The starting design was a small helical binder of 92 residues, set against the Mrr-like N-terminal domain-containing restriction system protein from Bacteria candidate phyla. The structures and outcomes here all come from computation, and no affinity was measured.

Target sequence: MQKNSTKIANFSVNDLILFCIHSIVLNSEQCSFERLVKECFTLFPDTLKFSRYPIWPDSRKLDRPLRALRSEKLIIGDSKNYFILTKTGEEKALEVAKSLRQGKLL

Starting binder: MEELRAAVMRFLEAFPDIDEEDLLAVFGPDDGESPEEYAARLRRMFSGSGAAPPLAELLARYWLASGATREEIEELLRTLFREAREERRRRQ

Predicted structure:
């Protein structure tokens, strides 16, 4: 529990979003923006909560991280179509997944 | 070849803001990758997508059939991207 909570706190928002994109693709789904918002809220609700109204997702919290992931060439796509992992993006997502398992949270 | 050109054009229509490095970041072969390994990787990368791009399948089949080197496939992708980008400019 505490070790897993520490592991999540050590991951950037960008890393967690990348993991979510990869999770959707592994689950045989297209990673649209709406689907990504749902996955991020399901797996990491504290990342997307509004401070005052925590049960509602805050999809705008994804805007800057998604721009960063595109800038780093880890993903392509945007909210008007869907997201695709690059080769490096998939490698990074697998590293994040391995680290999360070692932290015993996911 | 005309199928590959068309597939790159359709991909750019779906993702109009990508650059050449973005295309290679998704579709470029890895160092030492065989055509069979490449095809398996692309199928895995797009296995869950209901909108898997035809480009992935066409490129894997072309590489398997052509006997081209990895470097030749990479240069083909760059050439097709540049041609598609120029064609889009002419249409707009």
């Amino acid at each position: 529990m505490q070790k897993n909570s520490t592991k999540i706190a050590n991951f950037s928002v960008n890393d967690l979003i990348l993991f979510c994109i990869h999770s959707i693709v592994l689950n045989s789904e297209q990673c649209s923006f709406e689907r990504l918002v749902k996955e991020c809220f399901t797996l990491f609700p504290d990342t997307l909560k509004f401070s005052r109204y925590p049960i509602w997702p805050d999809s705008r919290k994804l805007d800057r991280p998604l721009r960063a992931l595109r800038s780093e060439k880890l993903i392509i796509g945007d909210s008007k179509n869907y997201f695709i992992l690059t080769k490096t993006g998939e490698e990074k997502a697998l590293e994040v997944a391995k680290s999360l398992r070692q932290g015993k949270l996911l | 070849m005309e199928e590959l050109r068309a597939a790159v054009m359709r991909f750019l229509e779906a993702f109009p803001d990508i650059d050449e490095e973005d295309l290679l970041a998704v579709f470029g072969p890895d160092d030492g990758e065989s055509p069979e390994e490449y095809a398996a990787r692309l199928r895995r990368m797009f296995s869950g997508s209901g909108a898997a791009p035809p480009l992935a399948e066409l490129l894997a089949r072309y590489w398997l059939a052509s006997g081209a080197t990895r470097e030749e496939i990479e240069e083909l992708l760059r050439t097709l991207f540049r041609e598609a980008r120029e064609e889009r400019r002419r249409r707009q």

The binder lay across a loop-rich face of the target. Its F11, F15, I18, V26 and F46 gathered around the target's I76 and I84. At the rim, binder D19 and D22 formed salt bridges with target K73, while binder A25, G28, D30 and R41 met target K87.

Following F11→L, predicted binding fell sharply. This helix 1 phenylalanine had rested on the target's I76 and I84, and the mutant had no reliable docked position. Leucine is also hydrophobic, but probably lacked the reach to cover both isoleucines.

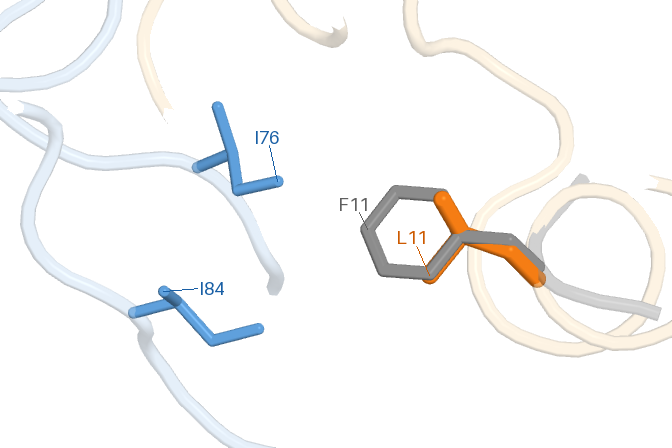
F11→L beside target I76 and I84, with the old side chain gray, the new one orange and target residues blue. In every panel, a dashed line is a polar contact in that particular model; the description keeps to bonds found in a majority of the models.

For F15→I, the computed verdict was strongly unfavorable. From the loop after helix 1, the ring had lain against the target's G77, N81, Y82 and I84. With isoleucine the binder could not be placed with confidence, suggesting that a short, branched side chain was a poor substitute for a flat aromatic surface.

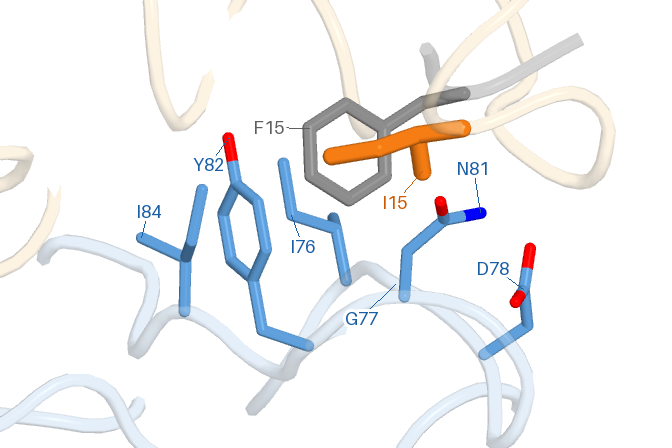
F15→I with target I76, G77, D78, N81, Y82 and I84.

With S49→F, the complex was expected to form less readily. This loop serine had made no consistent contact with the target, and the mutant's placement was uncertain. There was no lost contact to blame, though the ring may have crowded the edge of the interface.

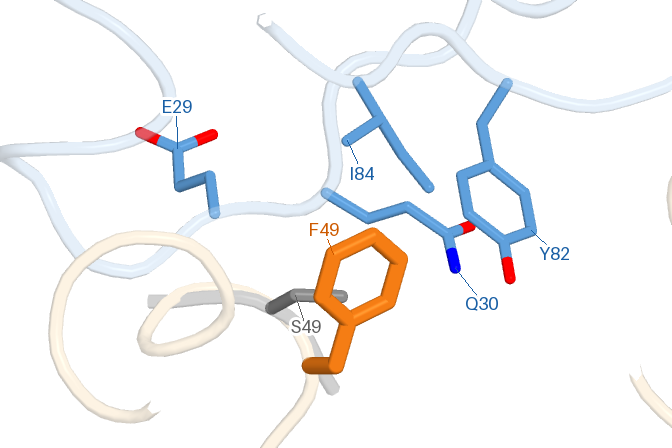
S49→F with target E29, Q30, Y82 and I84.

After D22→F, A25→G and D30→Q together, modelled binding was greatly reduced, and no convincing complex emerged. D22 had paired with target K73 and touched I76, A25 had sat on target T86 with a backbone hydrogen bond to K87, and D30 had paired with that same lysine. The mutant removed both charges and put a flexible glycine in helix 2, so the blame could not be assigned to any one change.

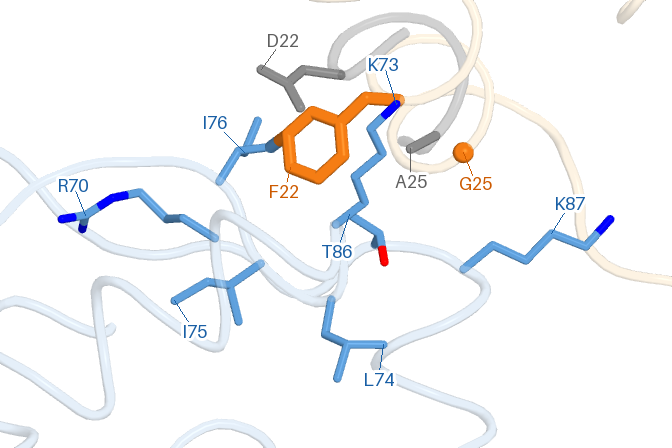
D22→F and A25→G near target K73, I76, T86 and K87.

The prediction for A14→V, M45→L and A51→V combined was favorable. At the end of helix 1, V14 kept the backbone hydrogen bond to target N81 and added packing against Y82. In helix 3, L45 lay against target L85, where methionine had touched E90, while position 51 stayed out of steady contact. Binder G48 also gained a backbone hydrogen bond with target Q30, although binder D30 now sat near the like-charged target E91. Better hydrophobic packing was a plausible cause, but no mutation was tested alone. All three were kept in the running best.

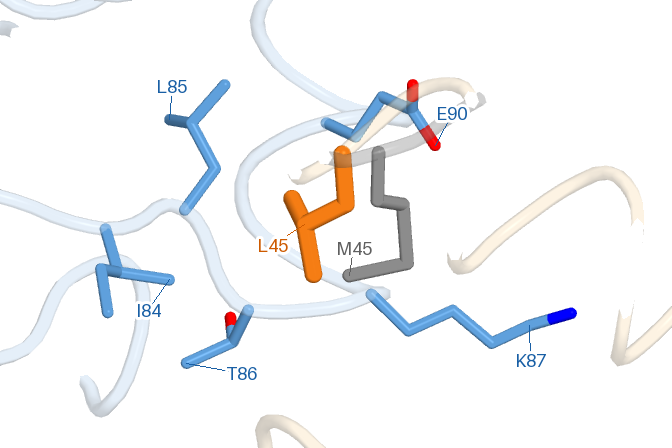
M45→L with target I84, L85, T86, K87 and E90.

D30→Y was predicted to make the complex form far less readily. The loop aspartate had bridged to target K87 despite the nearby E91, and tyrosine left no dependable docking. The salt bridge was apparently worth more than any relief from repulsion.

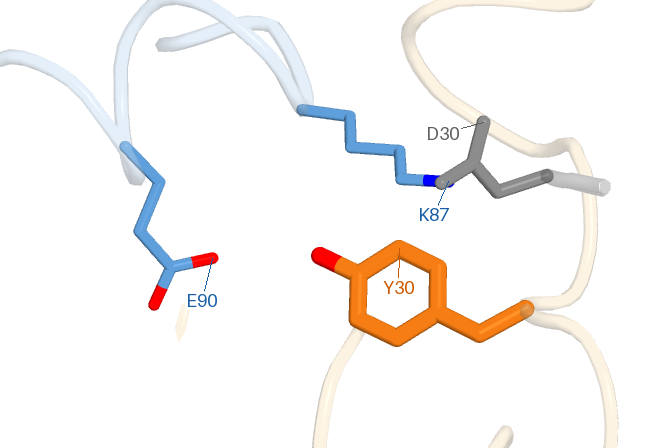
D30→Y with target K87 and E90.

Following V26→F, computed binding dropped steeply. This helix 2 valine had nestled among the target's I76, I84 and T86. The mutant found no trustworthy fit, most likely because the ring was too large for that space.

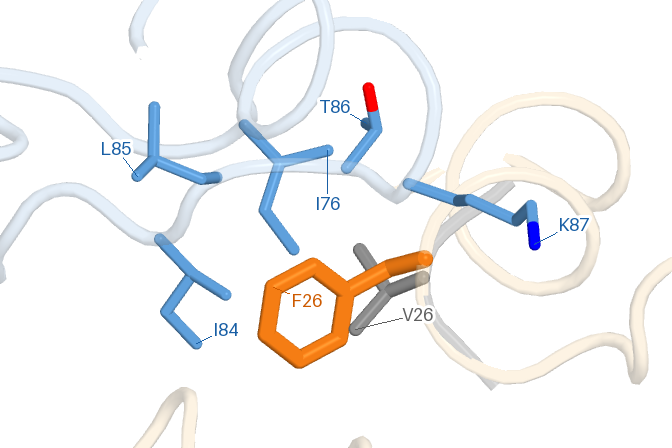
V26→F, laid onto the earlier design's pose, with target I76, I84 and T86.

F15→I, now made in the running best, drew a strongly unfavorable prediction. Here the ring had touched target I76 as well as G77, N81, Y82 and I84, and isoleucine again left the docking unresolved. The need for a broad side chain seemed to hold in both backgrounds.

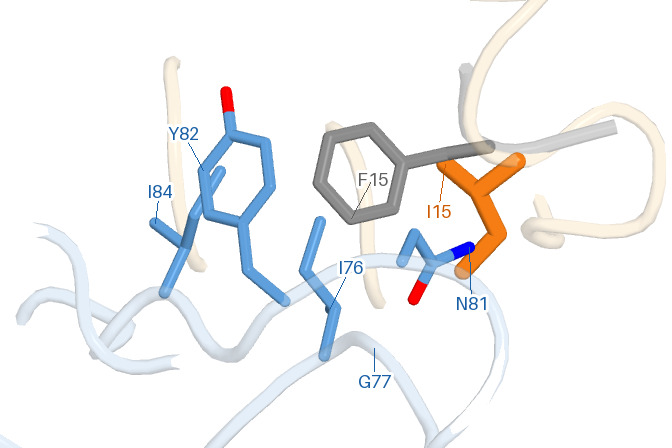
F15→I, laid onto the earlier design's pose, with target I76, G77, N81, Y82 and I84.

With R44→H, the modelled complex formed less readily. In the running best, this helix 3 arginine had lain against target E90 and formed a salt bridge with it. Histidine touched target L26 instead, and the hydrogen bond between binder G48 and target Q30 disappeared. Shorter and mostly uncharged, histidine was presumably unable to replace the ion pair.

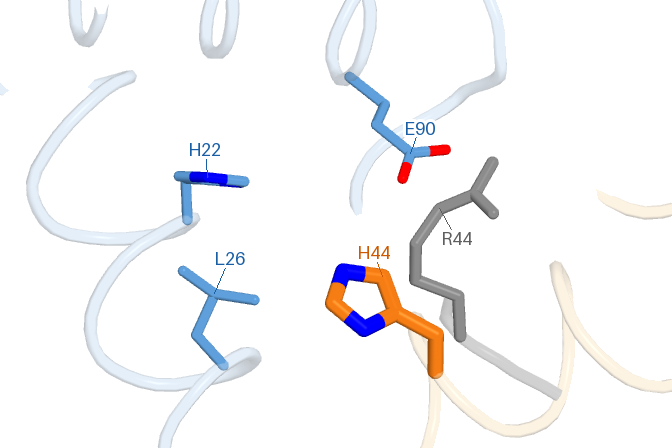
R44→H with target H22, L26 and E90.

After A25→M, predicted binding was much weaker, with no credible placement. The alanine had sat on target T86 while its backbone bonded to K87. So close an approach probably left no room for a long side chain.

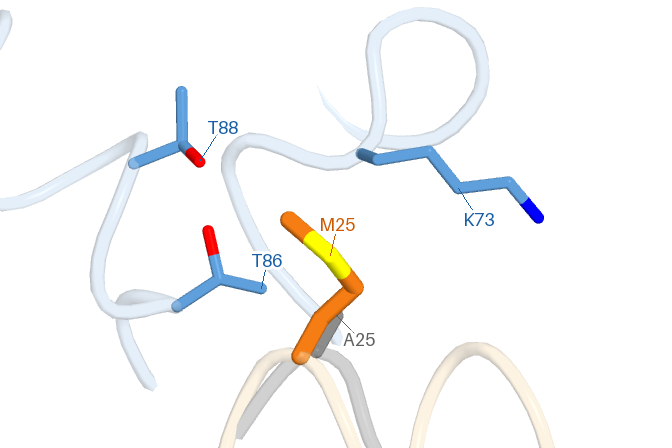
A25→M with target K73, T86 and T88.

The computed verdict on R41→L was heavily unfavorable. The helix 3 arginine had packed against target K87, and the leucine mutant did not settle into a reliable position. That contact hardly explained so large a loss, though arginine's length or charge may have helped organize this side of the binder.

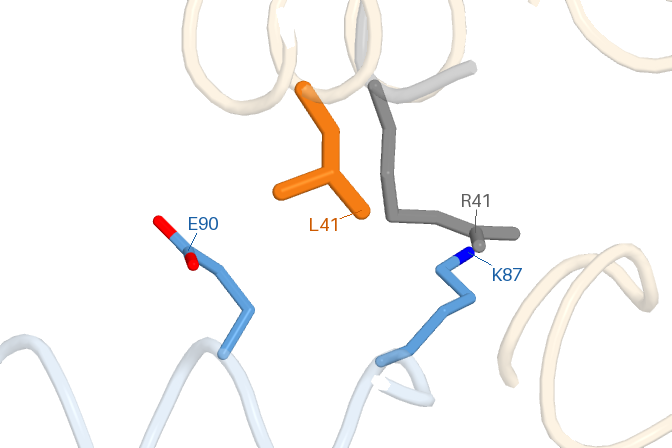
R41→L with target K87 and E90.

Given V26→Q, the complex was expected to form far less readily, and its geometry was uncertain. Glutamine would have pushed a longer, polar side chain into the valine's place among target I76, I84 and T86. Taken with the phenylalanine mutant, this suggested a site suited to something compact and nonpolar.

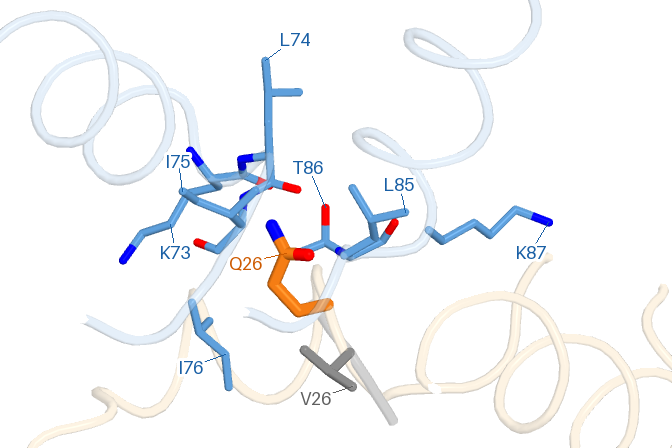
V26→Q, laid onto the earlier design's pose, with target K73, I76, T86 and K87.

Following D30→R, modelled binding was greatly reduced, and docking was again unreliable. Arginine might have paired with target E91, but it replaced the salt bridge to target K87 with a like charge. As with tyrosine, losing the lysine's acidic partner was the likely cost.

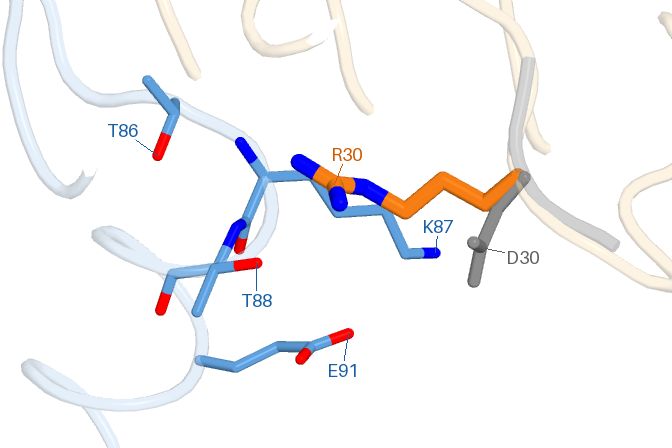
D30→R, laid onto the earlier design's pose, with target T86, K87, T88 and E91.

For E33→K, the prediction was unfavorable. Neither side chain at this loop position touched the target consistently. Yet binder F11 lost its packing on target I76 and I84, and binder V14 left target Y82, while binder G48 made a new hydrogen bond to target Q30. The charge reversal may have shifted the binder indirectly.

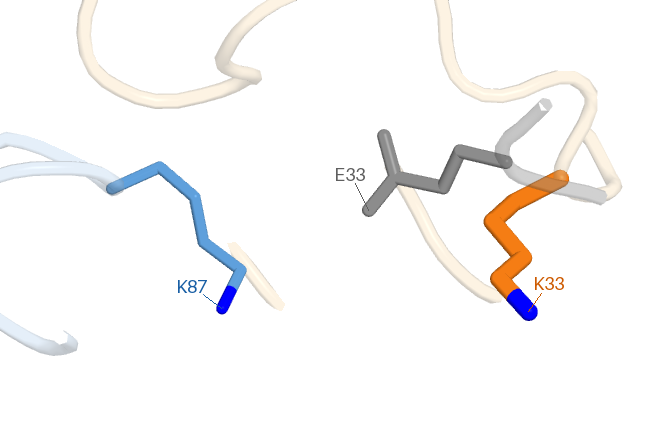
E33→K with target K87.

With P53→M, the complex was predicted to form more readily. This helix 4 position made no steady target contact before or after. Elsewhere, binder S49 gained a hydrogen bond and packing with target Y82, and binder R44 reached target L26, while the V14 contact with Y82 and the G48 bond to Q30 were lost. Removing the proline perhaps let the preceding loop settle differently. M53 joined the running best.

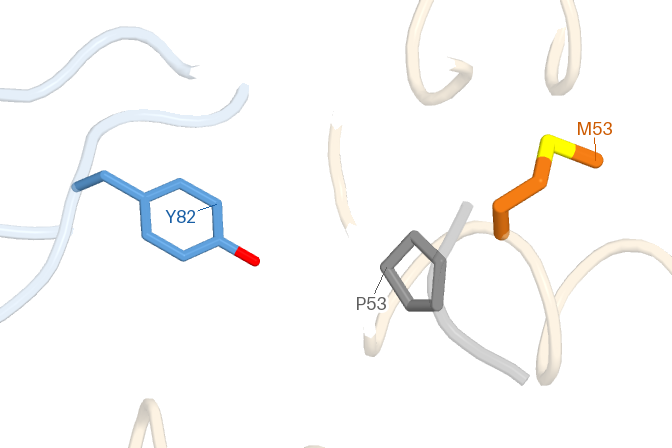
P53→M with target Y82.

After I18→D, L45→V and F46→I together, computed binding was far weaker. In the binder's first loop, D18 still touched target I76 and added a hydrogen bond to the backbone of G77, but it set a charge against a hydrophobic surface. V45 retained the contact that L45 had been making with target E90. I46 only grazed target V25 and I84, whereas phenylalanine had rested on I84. Binder F11 and D22 also lost I76, and R44 lost L26. The hydrophobic center seemed to have loosened, though the individual effects could not be separated.

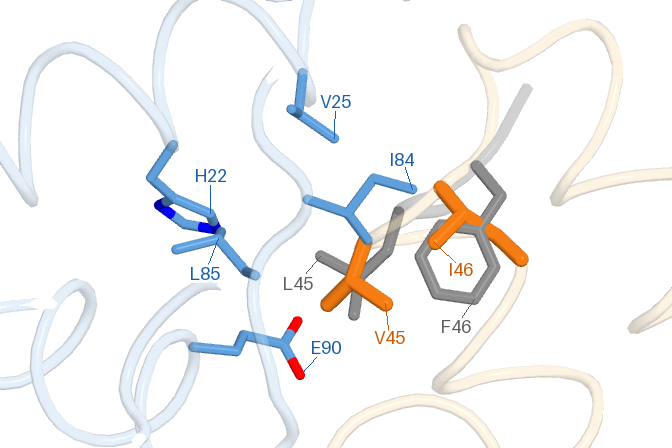
L45→V and F46→I with target H22, V25, I84, L85 and E90.

The modelled verdict on F46→L was favorable. Leucine kept this helix 3 position against target I84, while binder V14 regained target Y82 and binder G28 made a backbone hydrogen bond to target K87. A ring was evidently dispensable here, and leucine may have allowed closer seating than either phenylalanine or the β-branched isoleucine. The mutation was kept.

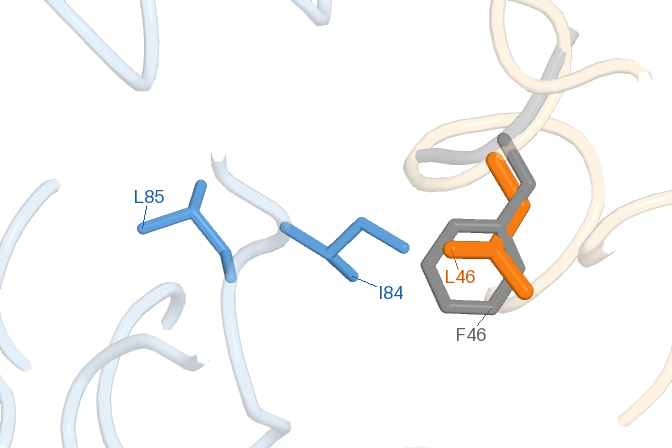
F46→L with target I84 and L85.

The best design overall carried A14→V, M45→L, F46→L, A51→V and P53→M. It had a confidently modelled interface and was predicted to bind far better than the start.

Final binder: MEELRAAVMRFLEVFPDIDEEDLLAVFGPDDGESPEEYAARLRRLLSGSGVAMPLAELLARYWLASGATREEIEELLRTLFREAREERRRRQ

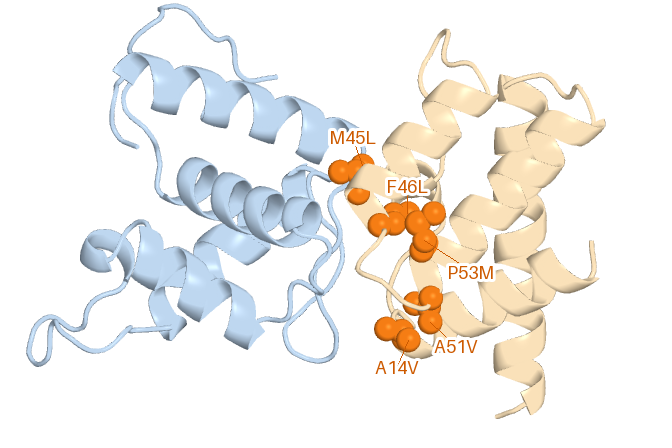
The final complex, with the target pale blue, the binder pale orange and side chains that differ from the start as orange spheres.

For this target, the predictions favored a closely fitted hydrophobic cover over its I76 and I84. On the binder, that meant phenylalanine at 11 and 15, a compact valine at 26, leucine at 46 and a small alanine at 25 against target T86. I18, V14 and L45 completed the packing, though none was tested alone. At the rim, they favored binder D30 facing target K87, R44 facing target E90, and arginine retained at 41, with D19 and D22 paired to target K73. Methionine was preferred to proline at 53, apparently for indirect reasons. They argued against trimming the rings at 11 and 15, adding bulk at 25, 26 or 49, removing the rim's salt bridges, or reversing the charge at 33.